# Designing a minibinder against an acyl-CoA thioesterase

## The target and its site

The target is an acyl-CoA thioesterase from Actinomycetes, or possibly one domain of it. The site is the exposed edge of a β-sheet, together with a neighbouring helix and nearby loops. All structures and outcomes here are computed by a structural model, so the effects are plausible predictions that no experiment has verified.

Target sequence: MEWIDTDAAGIYHNTTVVRFAEAAEAELMRRYDIPGYFPVAPRVRYEVEFEASIRFGEEVETRVELIRLGRSSMTFGFEVWRSTEDGKPDRRAARGSYVTVHVPDKETGGSAPWPAAWRAALDAAGAAGRAEPDGASAH

Starting binder, 66 residues: SVEEIREWLKKYNDKEPEDVELYEDEDGMYIVTFFGLIENVIVITKSFIFETEEEAEKFIEKVLKQ

The binder's third strand pairs with the target's edge strand: binder Val43, Thr45 and Ser47 form backbone hydrogen bonds with target Val64, Thr62 and Val60. Their side chains lie against the target helix, at Phe20, Ala24, Glu27 and Leu28. Each variant below adds substitutions to the incumbent, the best binder so far, and is compared with it.

## Loops flanking the paired strand

The variant p.Glu51Lys alters a loop residue just past the third strand, with no lasting target contact. The modelled interaction gets stronger, and Lys51 is carried forward. It rests against target Phe56, probably because lysine's long aliphatic stem and positive tip suit an aromatic ring better than a carboxylate does.

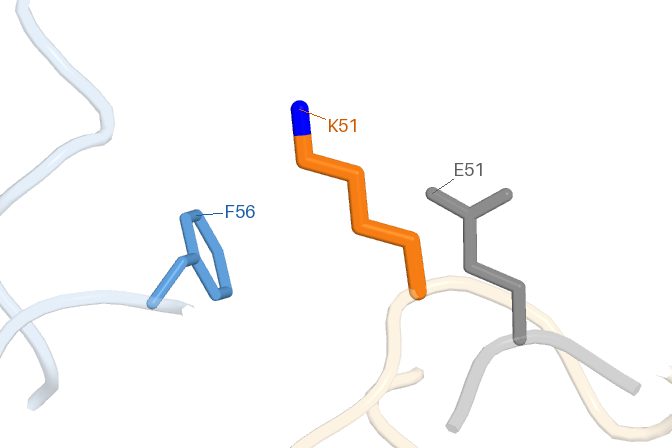
The p.Glu51Lys substitution beside target Phe56, with the old side chain gray, the new one orange and target residues blue. Only one of the repeated predictions is pictured each time, with dashes for its possible hydrogen bonds; a bond that most other predictions lack is treated as absent in the text.

At the strand's other end, p.Val41Leu replaces a loop valine that touches target Ala127. This variant is more likely to bind, by the model, and becomes the incumbent. Leu41 nestles among target Tyr32, Leu66, Ala125, Gly126, Ala127 and Arg130, while its backbone hydrogen-bonds to Tyr32 and to the backbone of Leu66. Nearby, binder Ile38 meets target Arg63, and binder Asn40 trades a bond to target Tyr32 for one to Ala125. The longer side chain seems to fill a largely nonpolar pocket and let the strand pairing extend.

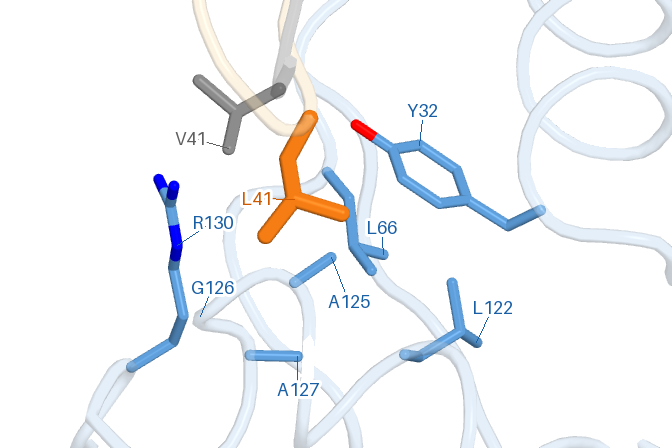
The p.Val41Leu substitution among target Tyr32, Leu66, Leu122, Ala125 to Ala127 and Arg130.

## The helix face and the binder's N-terminus

In the binder's first strand, p.Asp25Val replaces an aspartate that hydrogen-bonds to target Tyr12. The modelled interaction gets weaker. Val25 leans on target Arg19 instead, and binder Ile31 reaches target Phe20, but binder Ile38 leaves target Arg63. Valine cannot make the tyrosine bond, which may explain the loss.

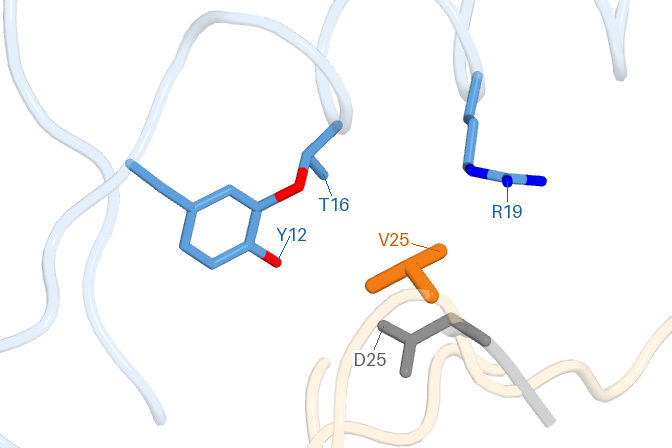
The p.Asp25Val substitution near target Tyr12, Thr16 and Arg19.

With p.Ser1Asn, the change falls on a terminal residue that has no steady partner. The model finds binding about as likely as before, so the incumbent stays. Asn1 finds no partner either, and a salt bridge appearing between binder Asp14 and target Arg31 brings no evident benefit.

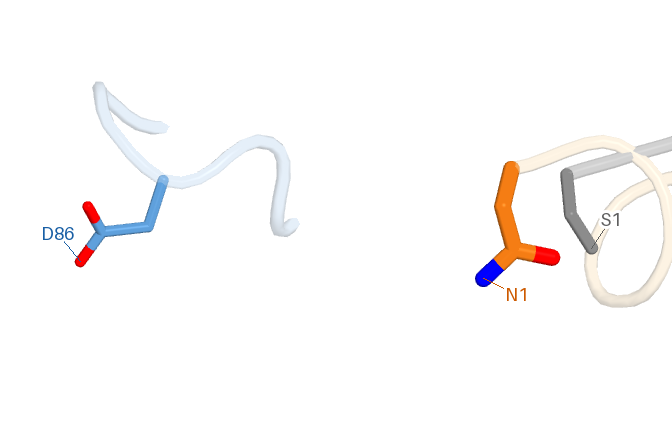
The p.Ser1Asn substitution near target Asp86.

The variant p.Asp25Glu/p.Phe35Gln changes the aspartate bonded to target Tyr12 and a second-strand phenylalanine lying against target Glu27. By the model, it is less likely to bind. Glu25 forms a salt bridge with target Arg19 and Gln35 hydrogen-bonds to Glu27, but the Tyr12 bond goes, along with contacts made by binder Ile38, Asn40 and Leu41. The new polar pairs may not repay that disturbance, though the two substitutions cannot be judged separately.

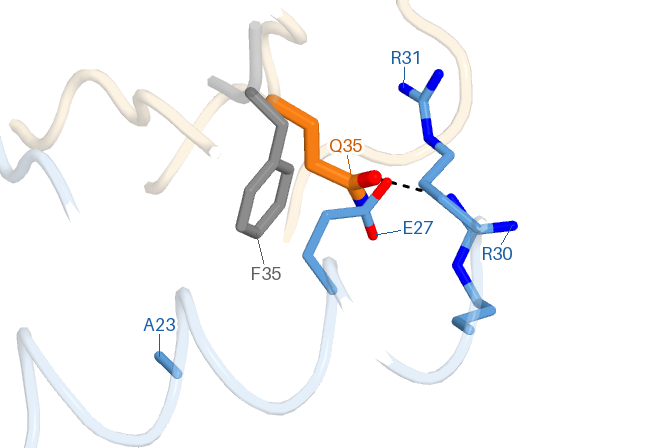
The p.Phe35Gln substitution beside target Ala23, Glu27, Arg30 and Arg31.

In p.Arg6Lys/p.Asp19Arg, the binder's helical Arg6 has no steady contact, while its loop residue Asp19 pairs with target Arg30 but sits near the like charge of target Glu27. The modelled interaction strengthens, and both substitutions join the incumbent. Lys6 remains unengaged. Binder Arg19 now forms a salt bridge with Glu27 and lies along Arg30 despite their shared charge, and binder Lys46 gains a bond to the backbone of target Gly87. Better charge matching with Glu27 is a plausible reason, but neither substitution is tested alone.

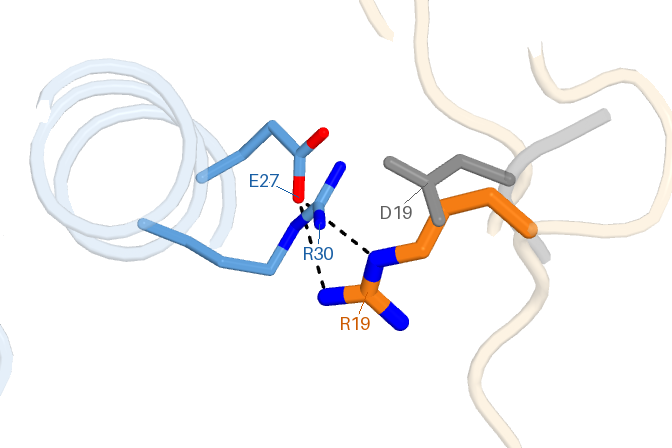
The p.Asp19Arg substitution beside target Glu27 and Arg30.

## The rim and the pocket

The variant p.Glu4Ser/p.Met29Asn alters a helical glutamate, which bonds to the backbone of target Gly87 while crowding the negative Asp86, and a second-strand methionine touching target Phe56. Predicted binding is essentially unchanged, and neither is kept. Ser4 still touches Asp86, and Asn29 still touches Phe56. Relief from repulsion may be offset by the lost hydrogen bond.

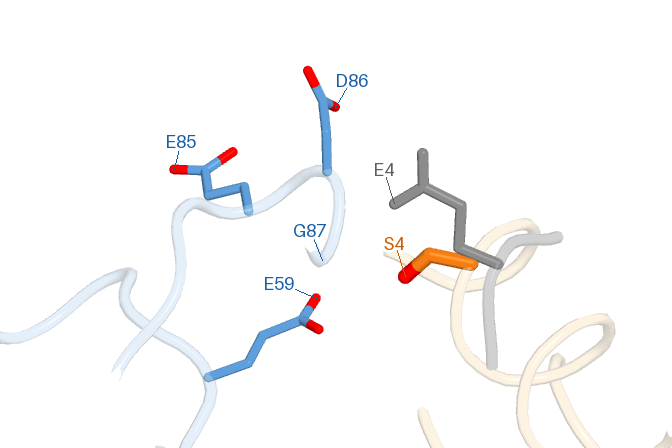
The p.Glu4Ser substitution near target Glu59, Glu85, Asp86 and Gly87.

The pair p.Leu41Phe/p.Ile49Met changes the leucine in the pocket by target Tyr32 and Leu66, and a third-strand isoleucine that only grazes target Phe56. The modelled interaction holds level, so the incumbent stands. Phe41 keeps leucine's contacts and reaches target Leu122, while Met49 meets target Tyr12 and Phe56. The pocket apparently accepts a ring, but leucine may already fill it adequately.

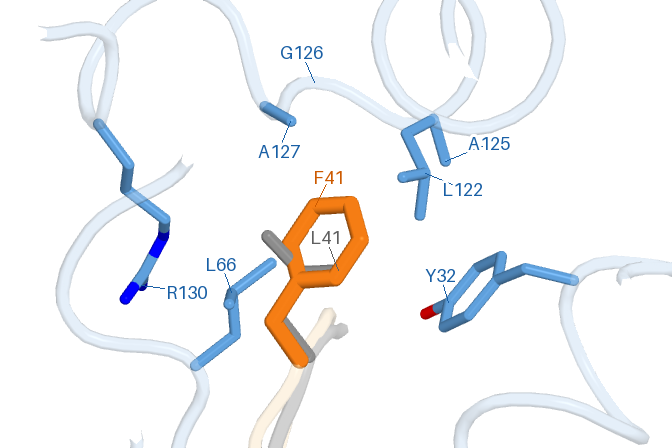
The p.Leu41Phe substitution among target Tyr32, Leu66, Leu122, Ala125 to Ala127 and Arg130.

## Along the sheet edge and its neighbours

In p.Arg19Trp/p.Ser47Asn, the binder arginine paired with target Glu27 is replaced, as is the serine that touches target Phe20 and pairs with Val60. Binding becomes less likely, by the model. Trp19 makes no lasting contact, whereas Asn47 preserves the strand pairing and adds a hydrogen bond to the Val60 backbone. Losing the salt bridge is a reasonable explanation, although an unfavorable asparagine cannot be excluded.

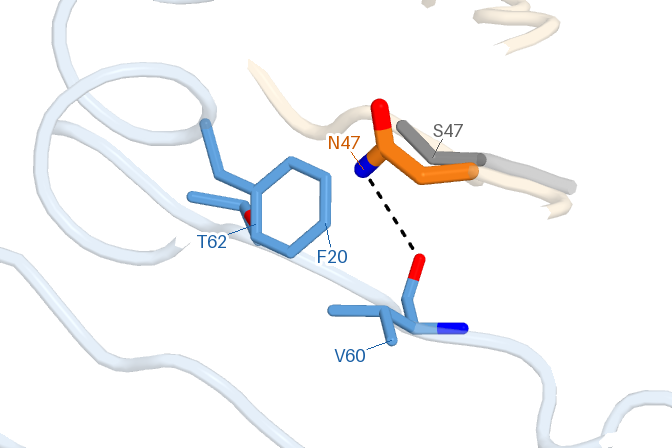
The p.Ser47Asn substitution beside target Phe20, Val60 and Thr62.

The variant p.Gly36Ala/p.Ile38His changes two second-strand residues, a glycine brushing target Arg31 and an isoleucine resting on target Arg63. The result is a weaker modelled interaction. Ala36 remains marginal, His38 loses touch with the target, and the bond from binder Asn40 to target Tyr32 is among the other losses. Histidine may cover the arginine's stem poorly, or the added methyl may shift the strand.

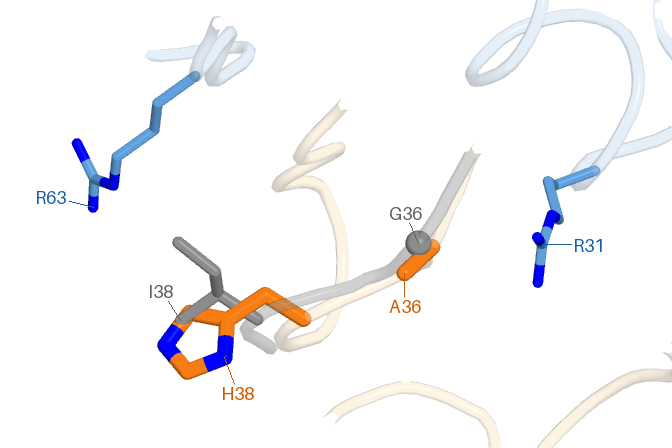
The p.Gly36Ala/p.Ile38His substitutions near target Arg31 and Arg63.

In the paired strand, p.Ile42Val shortens a side chain lying against target Glu65. The predicted likelihood of binding hardly moves, and isoleucine stays. Val42 touches both Glu65 and Arg63, while binder Ile44 releases the latter. Both side chains are β-branched and favor strands, so they probably do the same job.

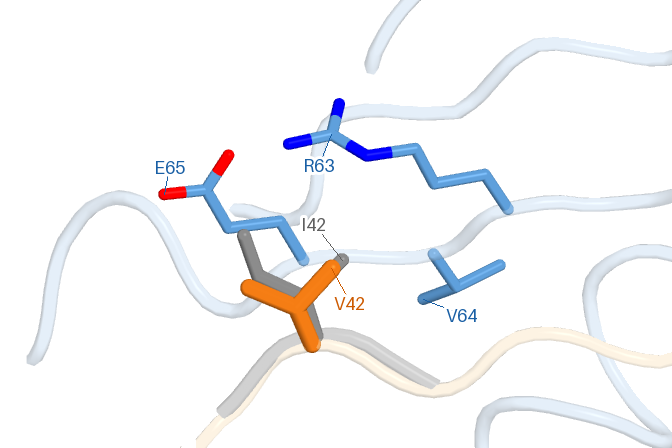
The p.Ile42Val substitution beside target Arg63, Val64 and Glu65.

## The aromatic patch and the acidic loop

The variant p.Asp27Tyr/p.Ile49Thr replaces a loop aspartate that skims target Thr6 and the isoleucine that skims target Phe56. The modelled interaction is about as strong as before, and neither is adopted. Tyr27 settles against target Tyr12 and Phe56 and bonds to the backbone of His13, and Thr49 hydrogen-bonds to Tyr12. Binder Lys51, however, leaves Phe56, so the gains may simply replace an existing contact.

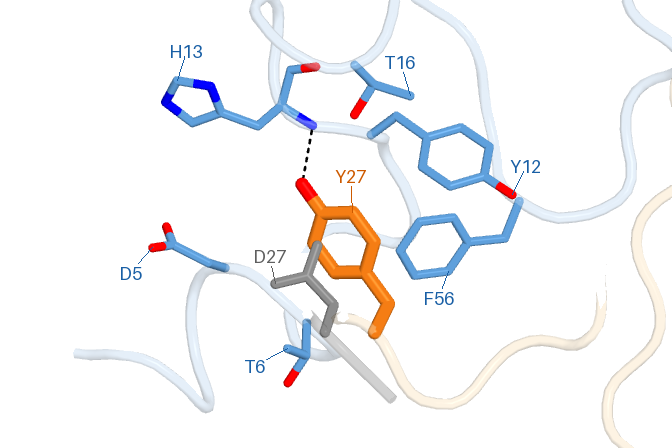
The p.Asp27Tyr substitution near target Thr6, Tyr12, His13 and Phe56.

On its own, p.Glu4Ser removes the glutamate that lies against target Asp86 and bonds to Gly87. The model sees no real difference, so Glu4 remains. Ser4 makes only glancing contact with the acidic loop, and binder Glu16 loses its salt bridge to target Arg30. Again, the reduced repulsion and lost bonding may cancel.

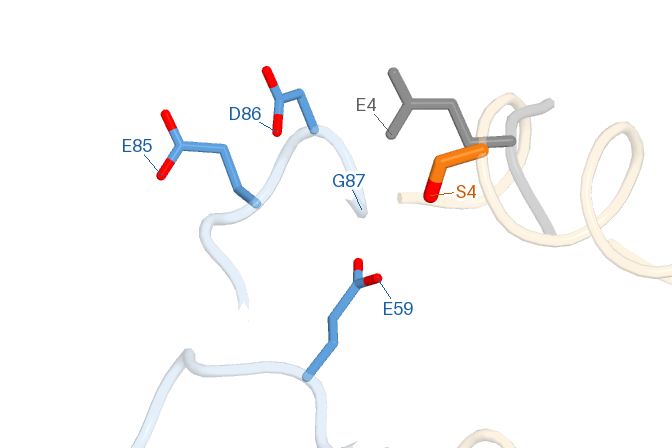
The p.Glu4Ser substitution near target Glu59 and Glu85 to Gly87.

Taken singly, p.Ile49Thr changes the residue at the fringe of target Phe56. This variant is about as likely to bind, by the model, and is set aside. Thr49 hydrogen-bonds to target Tyr12 and touches Phe56, but binder Lys51 again loses that ring, suggesting an even trade.

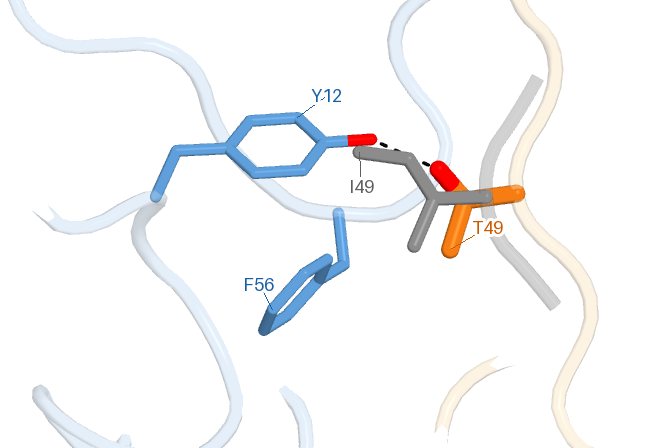
The p.Ile49Thr substitution beside target Tyr12 and Phe56.

## The charged face of the edge strand

With p.Ile38Tyr, a ring replaces the isoleucine on target Arg63. The modelled interaction neither strengthens nor weakens appreciably, and Ile38 stays. Tyr38 keeps that contact, so either residue seems able to cover the arginine. Binder Trp8 loses its hydrogen bond to target Glu61 without evident cost.

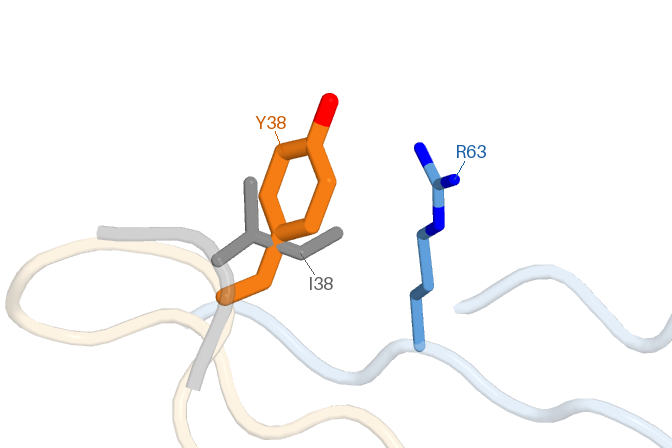
The p.Ile38Tyr substitution beside target Arg63.

The variant p.Ile44Lys/p.Ser47Thr changes an isoleucine spanning target Glu61 and Arg63, and the serine by target Phe20 and Val60. Predicted binding stays much the same, and the incumbent is retained. Lys44 forms a salt bridge with Glu61 but leaves Arg63. Thr47 keeps the strand pairing and adds packing against Val60, while binder Phe35 and Leu37 reach target Ala23 and Tyr32. These gains and losses may balance.

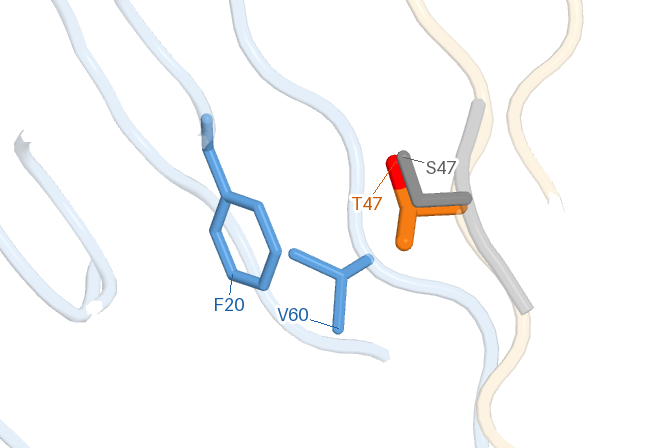
The p.Ser47Thr substitution beside target Phe20 and Val60.

Alone, p.Ile44Lys replaces the same isoleucine across target Glu61 and Arg63. Here the modelled interaction gets weaker. The salt bridge to Glu61 forms, but Arg63 loses both this residue and binder Ile38, and the bond from binder Trp8 to Glu61 goes. An exposed ion pair may not repay lost nonpolar packing, especially as binder Lys46 already pairs with Glu61. Thr47 may have compensated in the preceding variant.

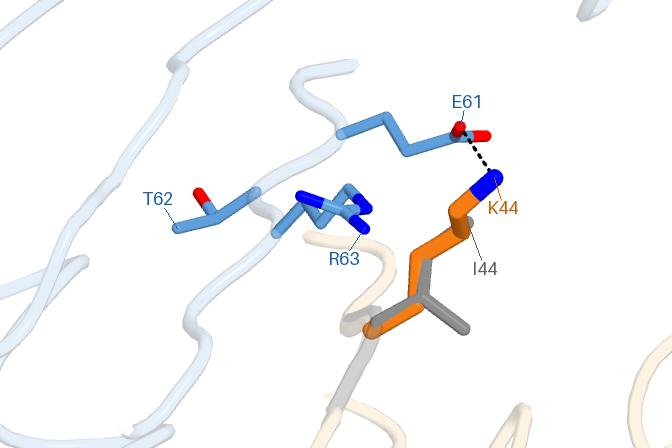
The p.Ile44Lys substitution beside target Glu61, Thr62 and Arg63.

## The whole interface

The best design carries p.Arg6Lys/p.Asp19Arg/p.Val41Leu/p.Glu51Lys. By the model, it is far more likely to bind than the starting design, and its interface is predicted with confidence.

Final binder: SVEEIKEWLKKYNDKEPERVELYEDEDGMYIVTFFGLIENLIVITKSFIFKTEEEAEKFIEKVLKQ

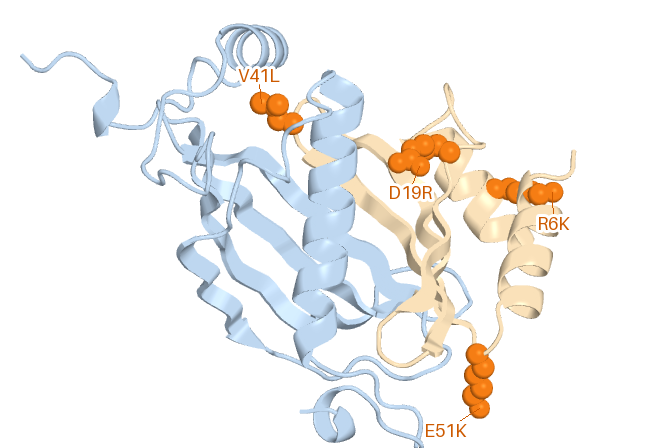
The final complex, with the target pale blue, the binder pale orange and side chains that differ from the start as orange spheres.

## What the target wants

The predictions favor a binder strand that extends the target's sheet through positions 41, 43, 45 and 47, with compact side chains at the last three facing the helix. Binder position 41 suits a hydrophobic residue larger than valine, such as leucine. Nonpolar side chains at binder positions 38, 42 and 44 cover the stems of target Glu61, Arg63 and Glu65, with Lys46 supplying a complementary charge. Binder Lys51 is favored beside target Phe56, and binder Arg19 appears to suit target Glu27, though it is never tested alone.

The predictions argue against valine at binder position 25 and a lone lysine at 44. They also disfavor, less cleanly, the combinations that replace binder Asp25 and Phe35, Arg19 and Ser47, or Gly36 and Ile38. Variants that pull binder position 38 off target Arg63 consistently fare worse, whereas the substitutions tried at binder positions 1, 4, 27 and 49 make little predicted difference. A new contact is best weighed against whatever it displaces.